Q: What is the target, and how does the starting design sit on it?

A: The target is an IclR family transcriptional regulator from Kocuria, possibly just one domain of it, and the binder is a nanobody.

Target sequence: MQNQDLERKPAYSLQSVDNVLRLLQMLRDSGGVRLKDVAQELGVAPSTAHRLLSMLVYRGFAVQDDSRRYLAGPGLGVSVPETGSHSRLRALVQPYLELLSERTHETTNLMVRVGTTVRFLSSVEGAGLLKVGDRRGAVLPAAATSAGKILLSYLSEEDLVRLYRTSSARTVGEYLDEADFRSFVRSLAMIRSVGLAFNREEAERGVSAVACAVRDPQGRALAALSVSVPAQRGAVIEDPSVVRALREVCREIEGEIAAELESGEPRRDGR

Starting nanobody: EVQLVESGGGLVQAGGSLRLSCVASGITLSRPMMAWYRQPPGNERDWVATILLAEQYYADSVKGRFTVSRDNAKNTLYLQMNSLEPEDTATYYCWDDSRKIWGQGTLVTVSS

Here is the predicted structure of the unmutated complex.
Amino acid sequence: MQNQDLERKPAYSLQSVDNVLRLLQMLRDSGGVRLKDVAQELGVAPSTAHRLLSMLVYRGFAVQDDSRRYLAGPGLGVSVPETGSHSRLRALVQPYLELLSERTHETTNLMVRVGTTVRFLSSVEGAGLLKVGDRRGAVLPAAATSAGKILLSYLSEEDLVRLYRTSSARTVGEYLDEADFRSFVRSLAMIRSVGLAFNREEAERGVSAVACAVRDPQGRALAALSVSVPAQRGAVIEDPSVVRALREVCREIEGEIAAELESGEPRRDGR
Amino acid sequence: EVQLVESGGGLVQAGGSLRLSCVASGITLSRPMMAWYRQPPGNERDWVATILLAEQYYADSVKGRFTVSRDNAKNTLYLQMNSLEPEDTATYYCWDDSRKIWGQGTLVTVSS
Repeated sequence: MQNQDLERKPAYSLQSVDNVLRLLQMLRDSGGVRLKDVAQELGVAPSTAHRLLSMLVYRGFAVQDDSRRYLAGPGLGVSVPETGSHSRLRALVQPYLELLSERTHETTNLMVRVGTTVRFLSSVEGAGLLKVGDRRGAVLPAAATSAGKILLSYLSEEDLVRLYRTSSARTVGEYLDEADFRSFVRSLAMIRSVGLAFNREEAERGVSAVACAVRDPQGRALAALSVSVPAQRGAVIEDPSVVRALREVCREIEGEIAAELESGEPRRDGR
Repeated sequence: EVQLVESGGGLVQAGGSLRLSCVASGITLSRPMMAWYRQPPGNERDWVATILLAEQYYADSVKGRFTVSRDNAKNTLYLQMNSLEPEDTATYYCWDDSRKIWGQGTLVTVSS
């Protein structure tokens, strides 16, 4: 019996709409799809899969790369589109990621939050043989990552309720019951005040990380930088020189963002 | 085997001071992040202060009145509470963030 206190599947679903929604989920959850795989997964003719993908490309929910794969497009909310703002953020931050990796000898990452997930926009691999690999394009649960925790810490409790206490949260497997949610909110209050978040193998076994946010002049978190290490070197994420370098780099990036906004770029209302 | 034990709570008049201690056994408190939380009667546990490396962080409600510190030689975390107000009445808990363990708590009552 379906749970009638939550969202139910409509009595009559539109097959083409359901197919598009499933295709959007495939694009969100994978590094890319090919036409034949879409047709096979959805159980539709290749011509039908092509029309679905063409409409998604037309509306900006998908993009086709040079190898005929279809990737999630800016309209899908791959975290505020890969288009203007993320591309400029990546370009601005990239030298700082390289500097931070040079200083710490560890892998450094630029990450953004999309709903209950974080996405890696860029990574610079550390120097050692044993290192955390390049994670660009990877998607991880926000609540389990250092970057996700610091980014979530700047959200209001109302926003956190929308992310973690709704039927949508249940659908994506991120729902927190009352006790877990209250515990999570308490941890975020400390994280926000400290300005750092830690992840000790919570998102991926064998990986530990520390992260700091990059905020706009209104204090809204735009992205996070992290230092990630193999768990065998987990003590590094608590090393004073690493923590100081991470904070300094984030503060410098915030200064550059503020300066860029003053140079005459049209502003968006505090987003 | 691993324990955090708070002490130093008690009854104090408004405007007074107390110093809480948290002694660790089976672990060292030289880890970078330790914290104090408090649970007012009938309410949820709230963050009070954190020590990370040589830096201290405070909730707005206690800033300027409370000081967190640690003594590695004694394996002890401290909370110095000055200018106490009735709203500071709570059970105070020590928290080790790295190991996710709580102490048992020590009650502070501030009378007007």

All structures and outcomes here are computed, and none has been checked by experiment. Nanobody numbering is sequential.

The binder's Met33, Trp47, Thr50 and Tyr57 cover a largely nonpolar patch formed by the target's Met190, Ser193, Val194 and Phe198, while its Leu53 rests on target Pro240 and Val243. Salt bridges surround this area, joining binder Arg31, Glu44, Glu55 and Asp97 to target Glu238, Arg186, Arg247 and Arg200, respectively.

Q: What happens if the binder's leucine 53 and aspartate 97 both become tyrosine?

A: Binding is predicted to weaken sharply. Leu53 in CDR2 lies against target Pro240 and Val243, and Asp97 in CDR3 pairs with target Arg200. Tyrosine cannot keep that salt bridge, but the mutant has no reliable modelled placement, so neither swap can be singled out. The starting design remains the current lead.

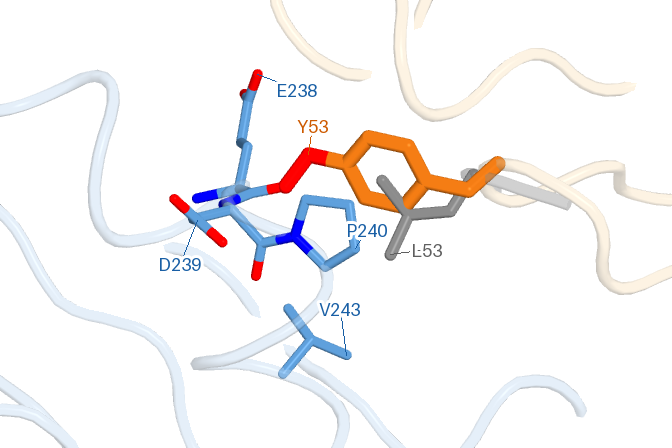
Leucine 53 to tyrosine near target Glu238, Pro240 and Val243, with the old side chain gray, the new one orange and target residues blue. Each close-up shows one of several predicted models, with close polar atoms joined by dashes; the text counts only contacts that most of the models share.

Q: What about proline 32 to glycine, in CDR1?

A: Affinity is expected to stay about level. Proline leans on target Glu238, whereas glycine, with no side chain, only grazes it. That contact seems to contribute little, and the swap is not kept.

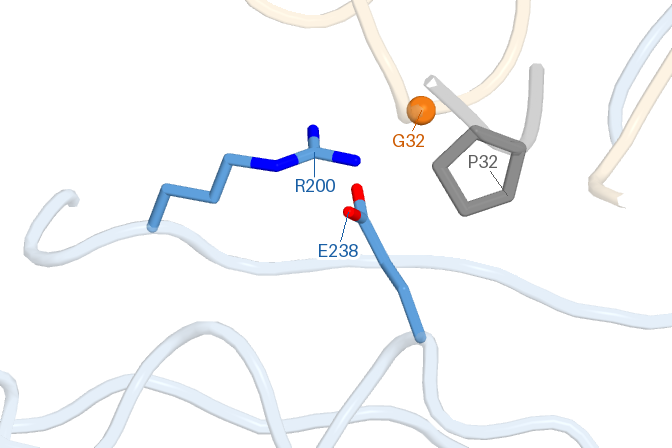
Proline 32 to glycine, with target Arg200 and Glu238.

Q: And leucine 53 to glutamate?

A: Predicted binding is essentially unchanged. Glutamate still meets target Pro240 but loses Val243, and binder Pro32 slips off target Glu238. The position apparently tolerates a charge without profiting from it, so leucine stays.

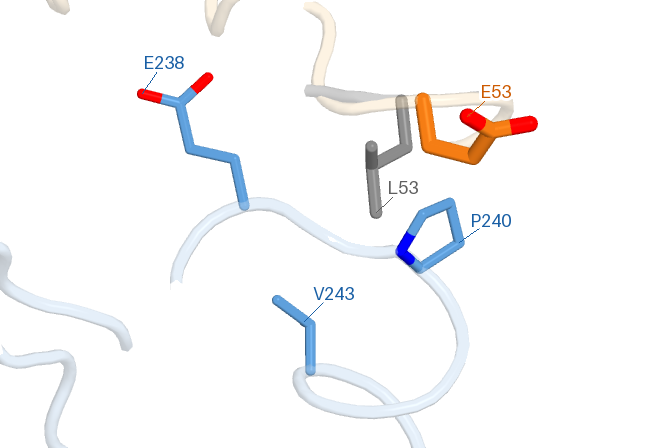
Leucine 53 to glutamate, with target Glu238, Pro240 and Val243.

Q: How does proline 32 to leucine fare with leucine 52 to alanine?

A: The pair is expected to hurt and is dropped. In the current lead, Pro32 touches target Glu238, and Leu52 in CDR2 skims target Val194, Leu196, Phe198 and Arg247. Shrinking Leu52 might leave a gap, or the larger residue 32 might crowd its surroundings, but the mutant's position is too uncertain to tell.

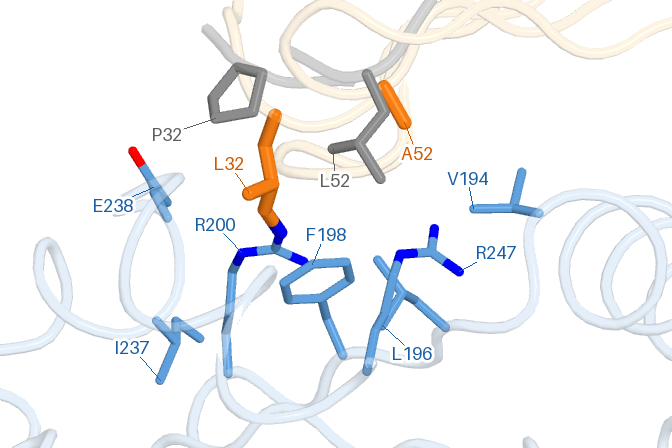
Proline 32 to leucine and leucine 52 to alanine, with target residues including Val194, Phe198 and Glu238.

Q: What does leucine 53 to tryptophan do?

A: It is predicted to strengthen binding, and this mutant becomes the current lead. Tryptophan retains the contacts with target Pro240 and Val243, spreads onto Glu238 and Asp239, and hydrogen bonds to the Glu238 backbone. A broad ring with an NH donor probably suits this mix of nonpolar surface and exposed backbone. The binder's framework residues Tyr37 and Arg45 also settle against target Arg186.

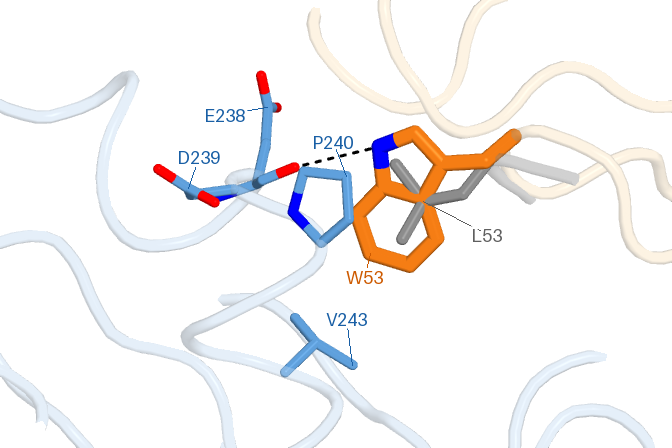
Leucine 53 to tryptophan, with target Glu238, Asp239, Pro240 and Val243.

Q: What about aspartate 97 to asparagine?

A: This is expected to reduce affinity, so aspartate stays. The salt bridge to target Arg200 gives way to a hydrogen bond from the binder's backbone. Binder Lys100 no longer sits near that arginine's like charge, but in this design the relief seems too small to pay for the lost pairing.

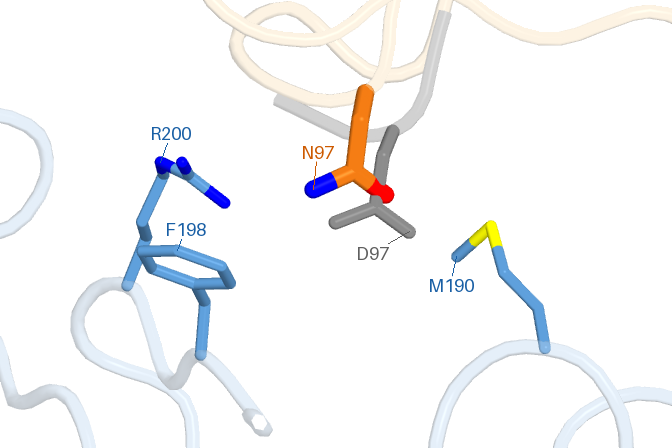
Aspartate 97 to asparagine, with target Met190, Phe198 and Arg200.

Q: Suppose methionine 34 goes to threonine, tryptophan 53 to tyrosine and aspartate 97 to tyrosine?

A: A large loss of affinity is predicted, and the current lead stands. Residue 34 in CDR1 has no lasting target contact either way. Tyr53 keeps the hydrogen bond to the target's Glu238 backbone but covers less surface. Tyr97 trades the salt bridge with target Arg200 for packing and a hydrogen bond at Phe198, while binder Tyr37 and Arg45 leave target Arg186. Both mutants with tyrosines at 53 and 97 fare badly, though neither separates the two.

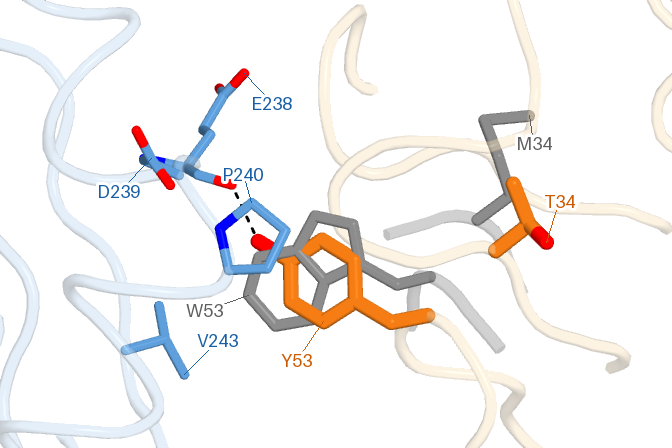
Tryptophan 53 to tyrosine and methionine 34 to threonine, with target Glu238, Asp239, Pro240 and Val243.

Q: And proline 32 to valine?

A: Valine is expected to help and joins the current lead. Like proline, it rests against target Glu238, and binder Tyr37 gains a hydrogen bond to the backbone of target Arg186. The local contact hardly explains the gain, which may come from a subtle shift in how the nanobody sits.

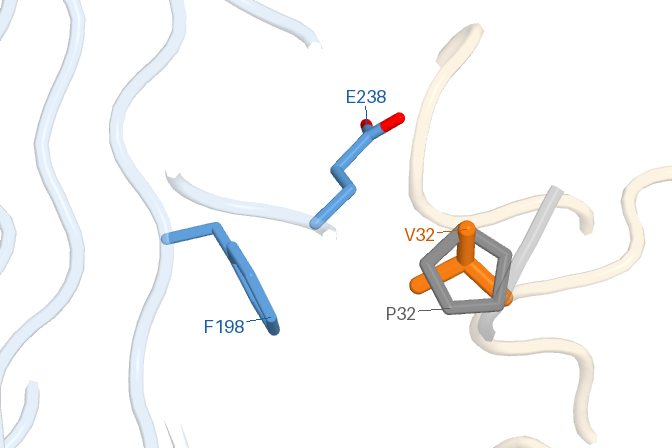
Proline 32 to valine, with target Phe198 and Glu238.

Q: What follows from arginine 31 to glutamate, also in CDR1?

A: The swap is predicted to weaken binding and is set aside. Arg31 pairs with target Glu238 in the starting design, but has no persistent contact in the current lead, and neither does glutamate. The contacts give no explanation, though longer-range repulsion from the target's Glu238 is possible.

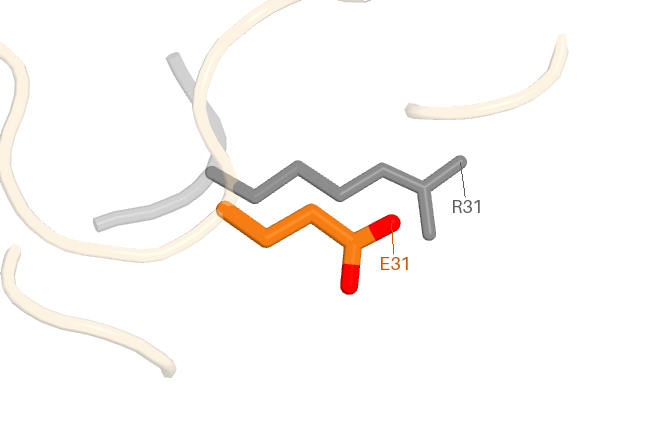
Arginine 31 to glutamate, with no target residue near enough to draw.

Q: What about methionine 34 to threonine, tryptophan 53 to histidine and aspartate 97 to asparagine?

A: Together they are expected to enhance affinity, and all three enter the current lead. Thr34 makes no regular contact. His53, which can also donate from a ring NH, preserves the hydrogen bond to the target's Glu238 backbone and the packing on Pro240 and Val243. Residue 97 leaves target Met190 and Arg200 to hydrogen bond with Glu238.

Elsewhere, binder Glu44, Trp47 and Tyr57 gain contacts with target Arg186, Ala189 and Ser193, respectively, as binder Tyr37 lets go of Arg186. Asn97 alone is expected to hurt in an earlier design, so context evidently matters, and no single swap earns the credit.

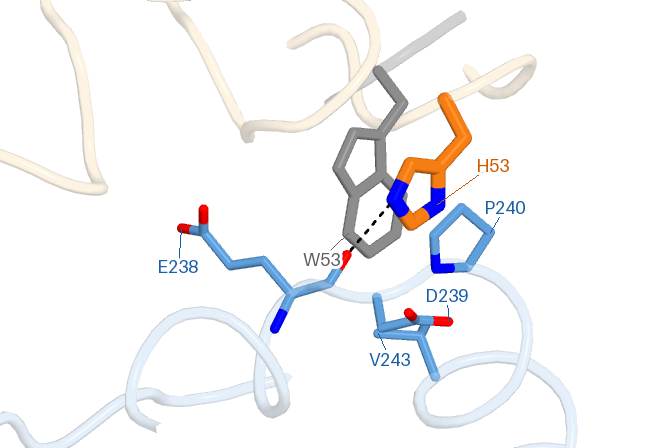
Tryptophan 53 to histidine, with target Glu238, Asp239, Pro240 and Val243.

Q: What if asparagine 97 returns to aspartate?

A: Little change in affinity is predicted, and asparagine stays. Aspartate loses the hydrogen bond to target Glu238 and only brushes Met190 and Phe198, without recovering the Arg200 salt bridge. That hydrogen bond therefore seems dispensable.

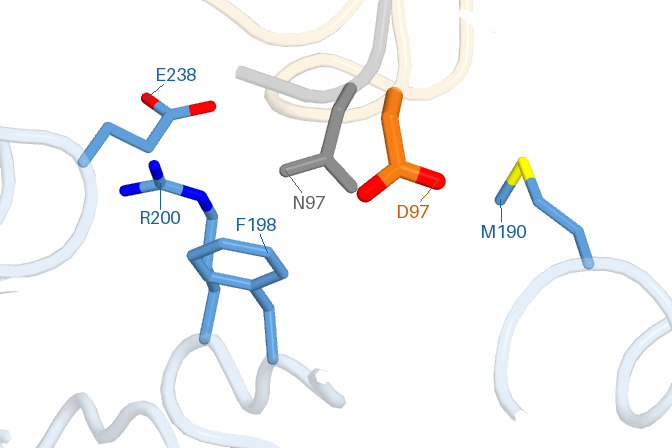
Asparagine 97 to aspartate, with target Met190, Phe198, Arg200 and Glu238.

Q: And tyrosine 58 to asparagine, in CDR2?

A: This is expected to be roughly neutral. Either side chain only just reaches target Ser193, which suggests a peripheral position. Tyrosine is retained.

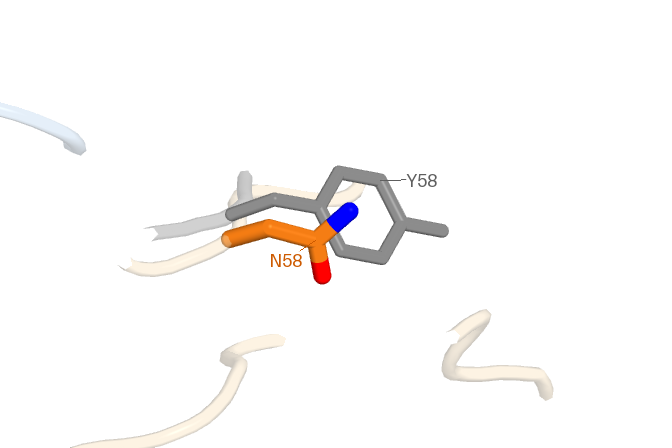
Tyrosine 58 to asparagine, with no target residue close enough to show.

Q: How does asparagine 97 to isoleucine do?

A: Weaker binding is predicted, so it is not adopted. Isoleucine leans on target Met190, which binder Trp95 leaves, and binder Ser98 takes over the hydrogen bond to target Glu238. Aspartate loses the same contacts at no apparent cost, so isoleucine's branched, nonpolar shape is the likelier problem.

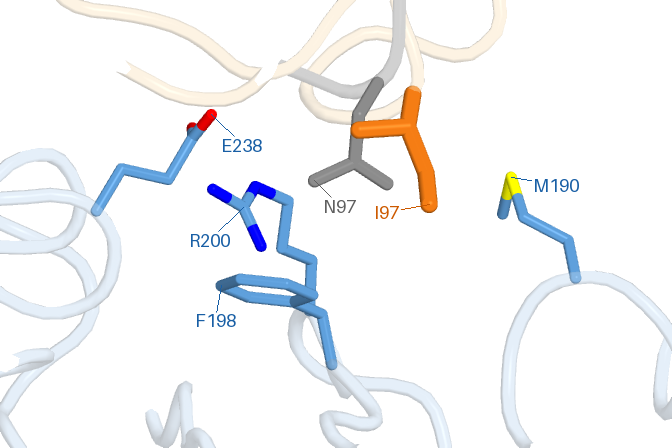
Asparagine 97 to isoleucine, with target Met190, Phe198, Arg200 and Glu238.

Q: What about serine 98 to aspartate, in CDR3?

A: It is expected to hurt badly, and serine stays. Serine sits lightly between target Arg200 and Glu238. Aspartate forms a salt bridge with the arginine but brings its negative charge close to the glutamate. Repulsion, perhaps with the cost of shedding water, seems to outweigh the new pairing.

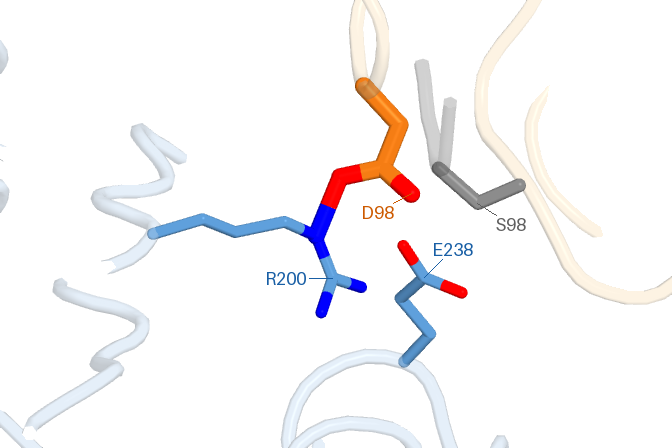
Serine 98 to aspartate, with target Arg200 and Glu238.

Q: And histidine 53 to tryptophan, tyrosine 57 to valine and serine 98 to glutamate?

A: This mutant is predicted to weaken binding greatly and is discarded. No dependable complex emerges, so any cause is a guess. Valine cannot reproduce the hydrogen bond from Tyr57 in CDR2 to target Arg247, and Glu98 could repel target Glu238. Tryptophan is a less obvious suspect, given its earlier showing at 53.

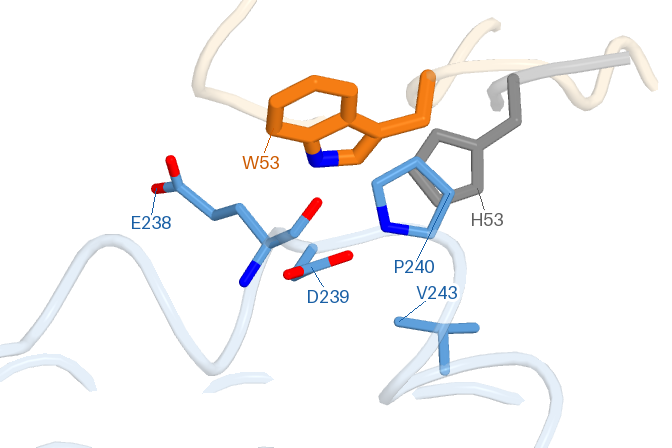
Histidine 53 to tryptophan, with target Glu238, Asp239, Pro240 and Val243.

Q: What happens with alanine 54 to aspartate and serine 98 to methionine?

A: The combination is predicted to strengthen binding and becomes the current lead. Residue 54 in CDR2 has no stable target contact before or after. Where serine hardly reaches, Met98 lies against target Phe198, Arg200, Ile237 and Glu238, plausibly because a flexible, uncharged chain can fit between opposite charges.

Binder Arg99 gains a salt bridge to target Glu238, although binder Asp96 comes near that like charge, Asn97 loses its hydrogen bond there, and Trp95 leaves target Met190. The contacts point to methionine, but its effect is not separated from that of Asp54.

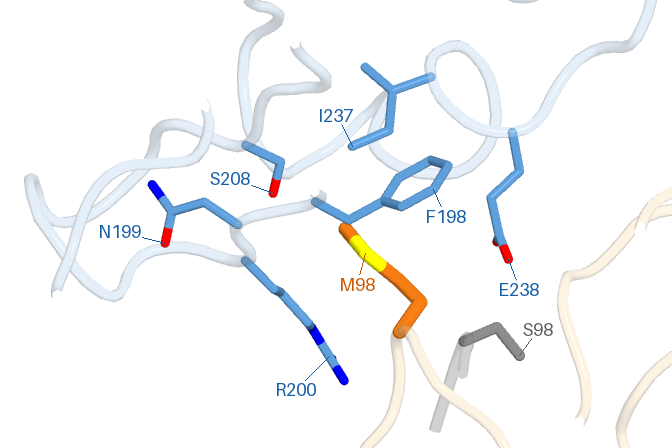
Serine 98 to methionine, with target residues including Phe198, Arg200, Ile237 and Glu238.

Q: What about tyrosine 57 to threonine?

A: Affinity is expected to fall, so tyrosine stays. Threonine still touches target Ser193 and Val194 but loses the hydrogen bond to Arg247, probably because it is too short. Binder Thr50 also comes away from target Met190.

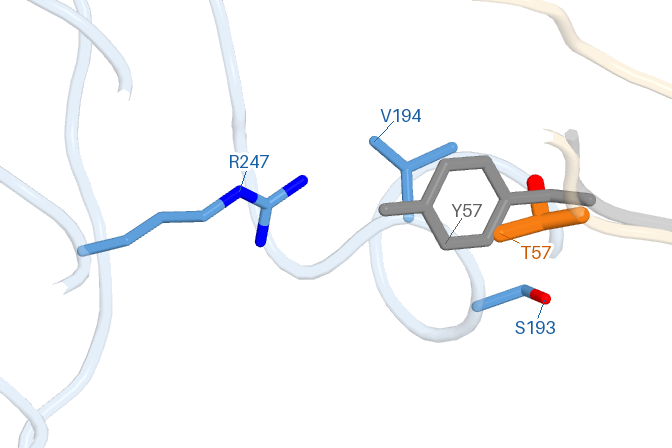
Tyrosine 57 to threonine, with target Ser193, Val194 and Arg247.

Q: Which design comes out best overall?

A: The one carrying Val32, Thr34, His53, Asp54, Asn97 and Met98. It has a confidently modelled interface and is predicted to bind far better than the start.

Final nanobody: EVQLVESGGGLVQAGGSLRLSCVASGITLSRVMTAWYRQPPGNERDWVATILHDEQYYADSVKGRFTVSRDNAKNTLYLQMNSLEPEDTATYYCWDNMRKIWGQGTLVTVSS

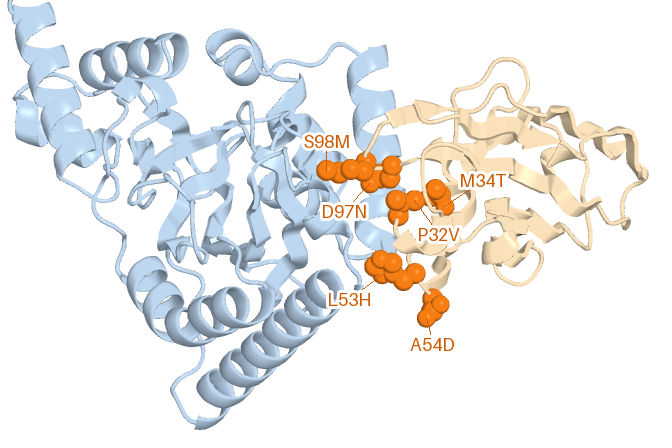
The final complex, with the target pale blue, the binder pale orange and side chains that differ from the start as orange spheres.

Q: So what does this target want from a binder?

A: The predictions favor nonpolar and aromatic cover over the target's Met190, Val194 and Phe198, supplied by binder Met33, Trp47, Thr50 and Tyr57. Position 57 does best with tyrosine's reach to target Arg247. At 53, the favored designs have tryptophan or histidine, lying on target Pro240 and Val243 while hydrogen bonding to the Glu238 backbone. Valine suits 32, and a long, uncharged side chain appears to suit 98. Around the rim, binder Asp46, Glu55, Arg99 and Lys100 pair with target Arg186, Arg247, Glu238 and Glu202, respectively.

The predictions disfavor acidic residues at binder positions 31 and 98, a short side chain at 57, isoleucine at 97, and tyrosines at both 53 and 97. Position 97 does best small and polar, with the preferred charge depending on the rest of the design. A new salt bridge to target Arg200 is not expected to help if it also puts a negative charge beside Glu238.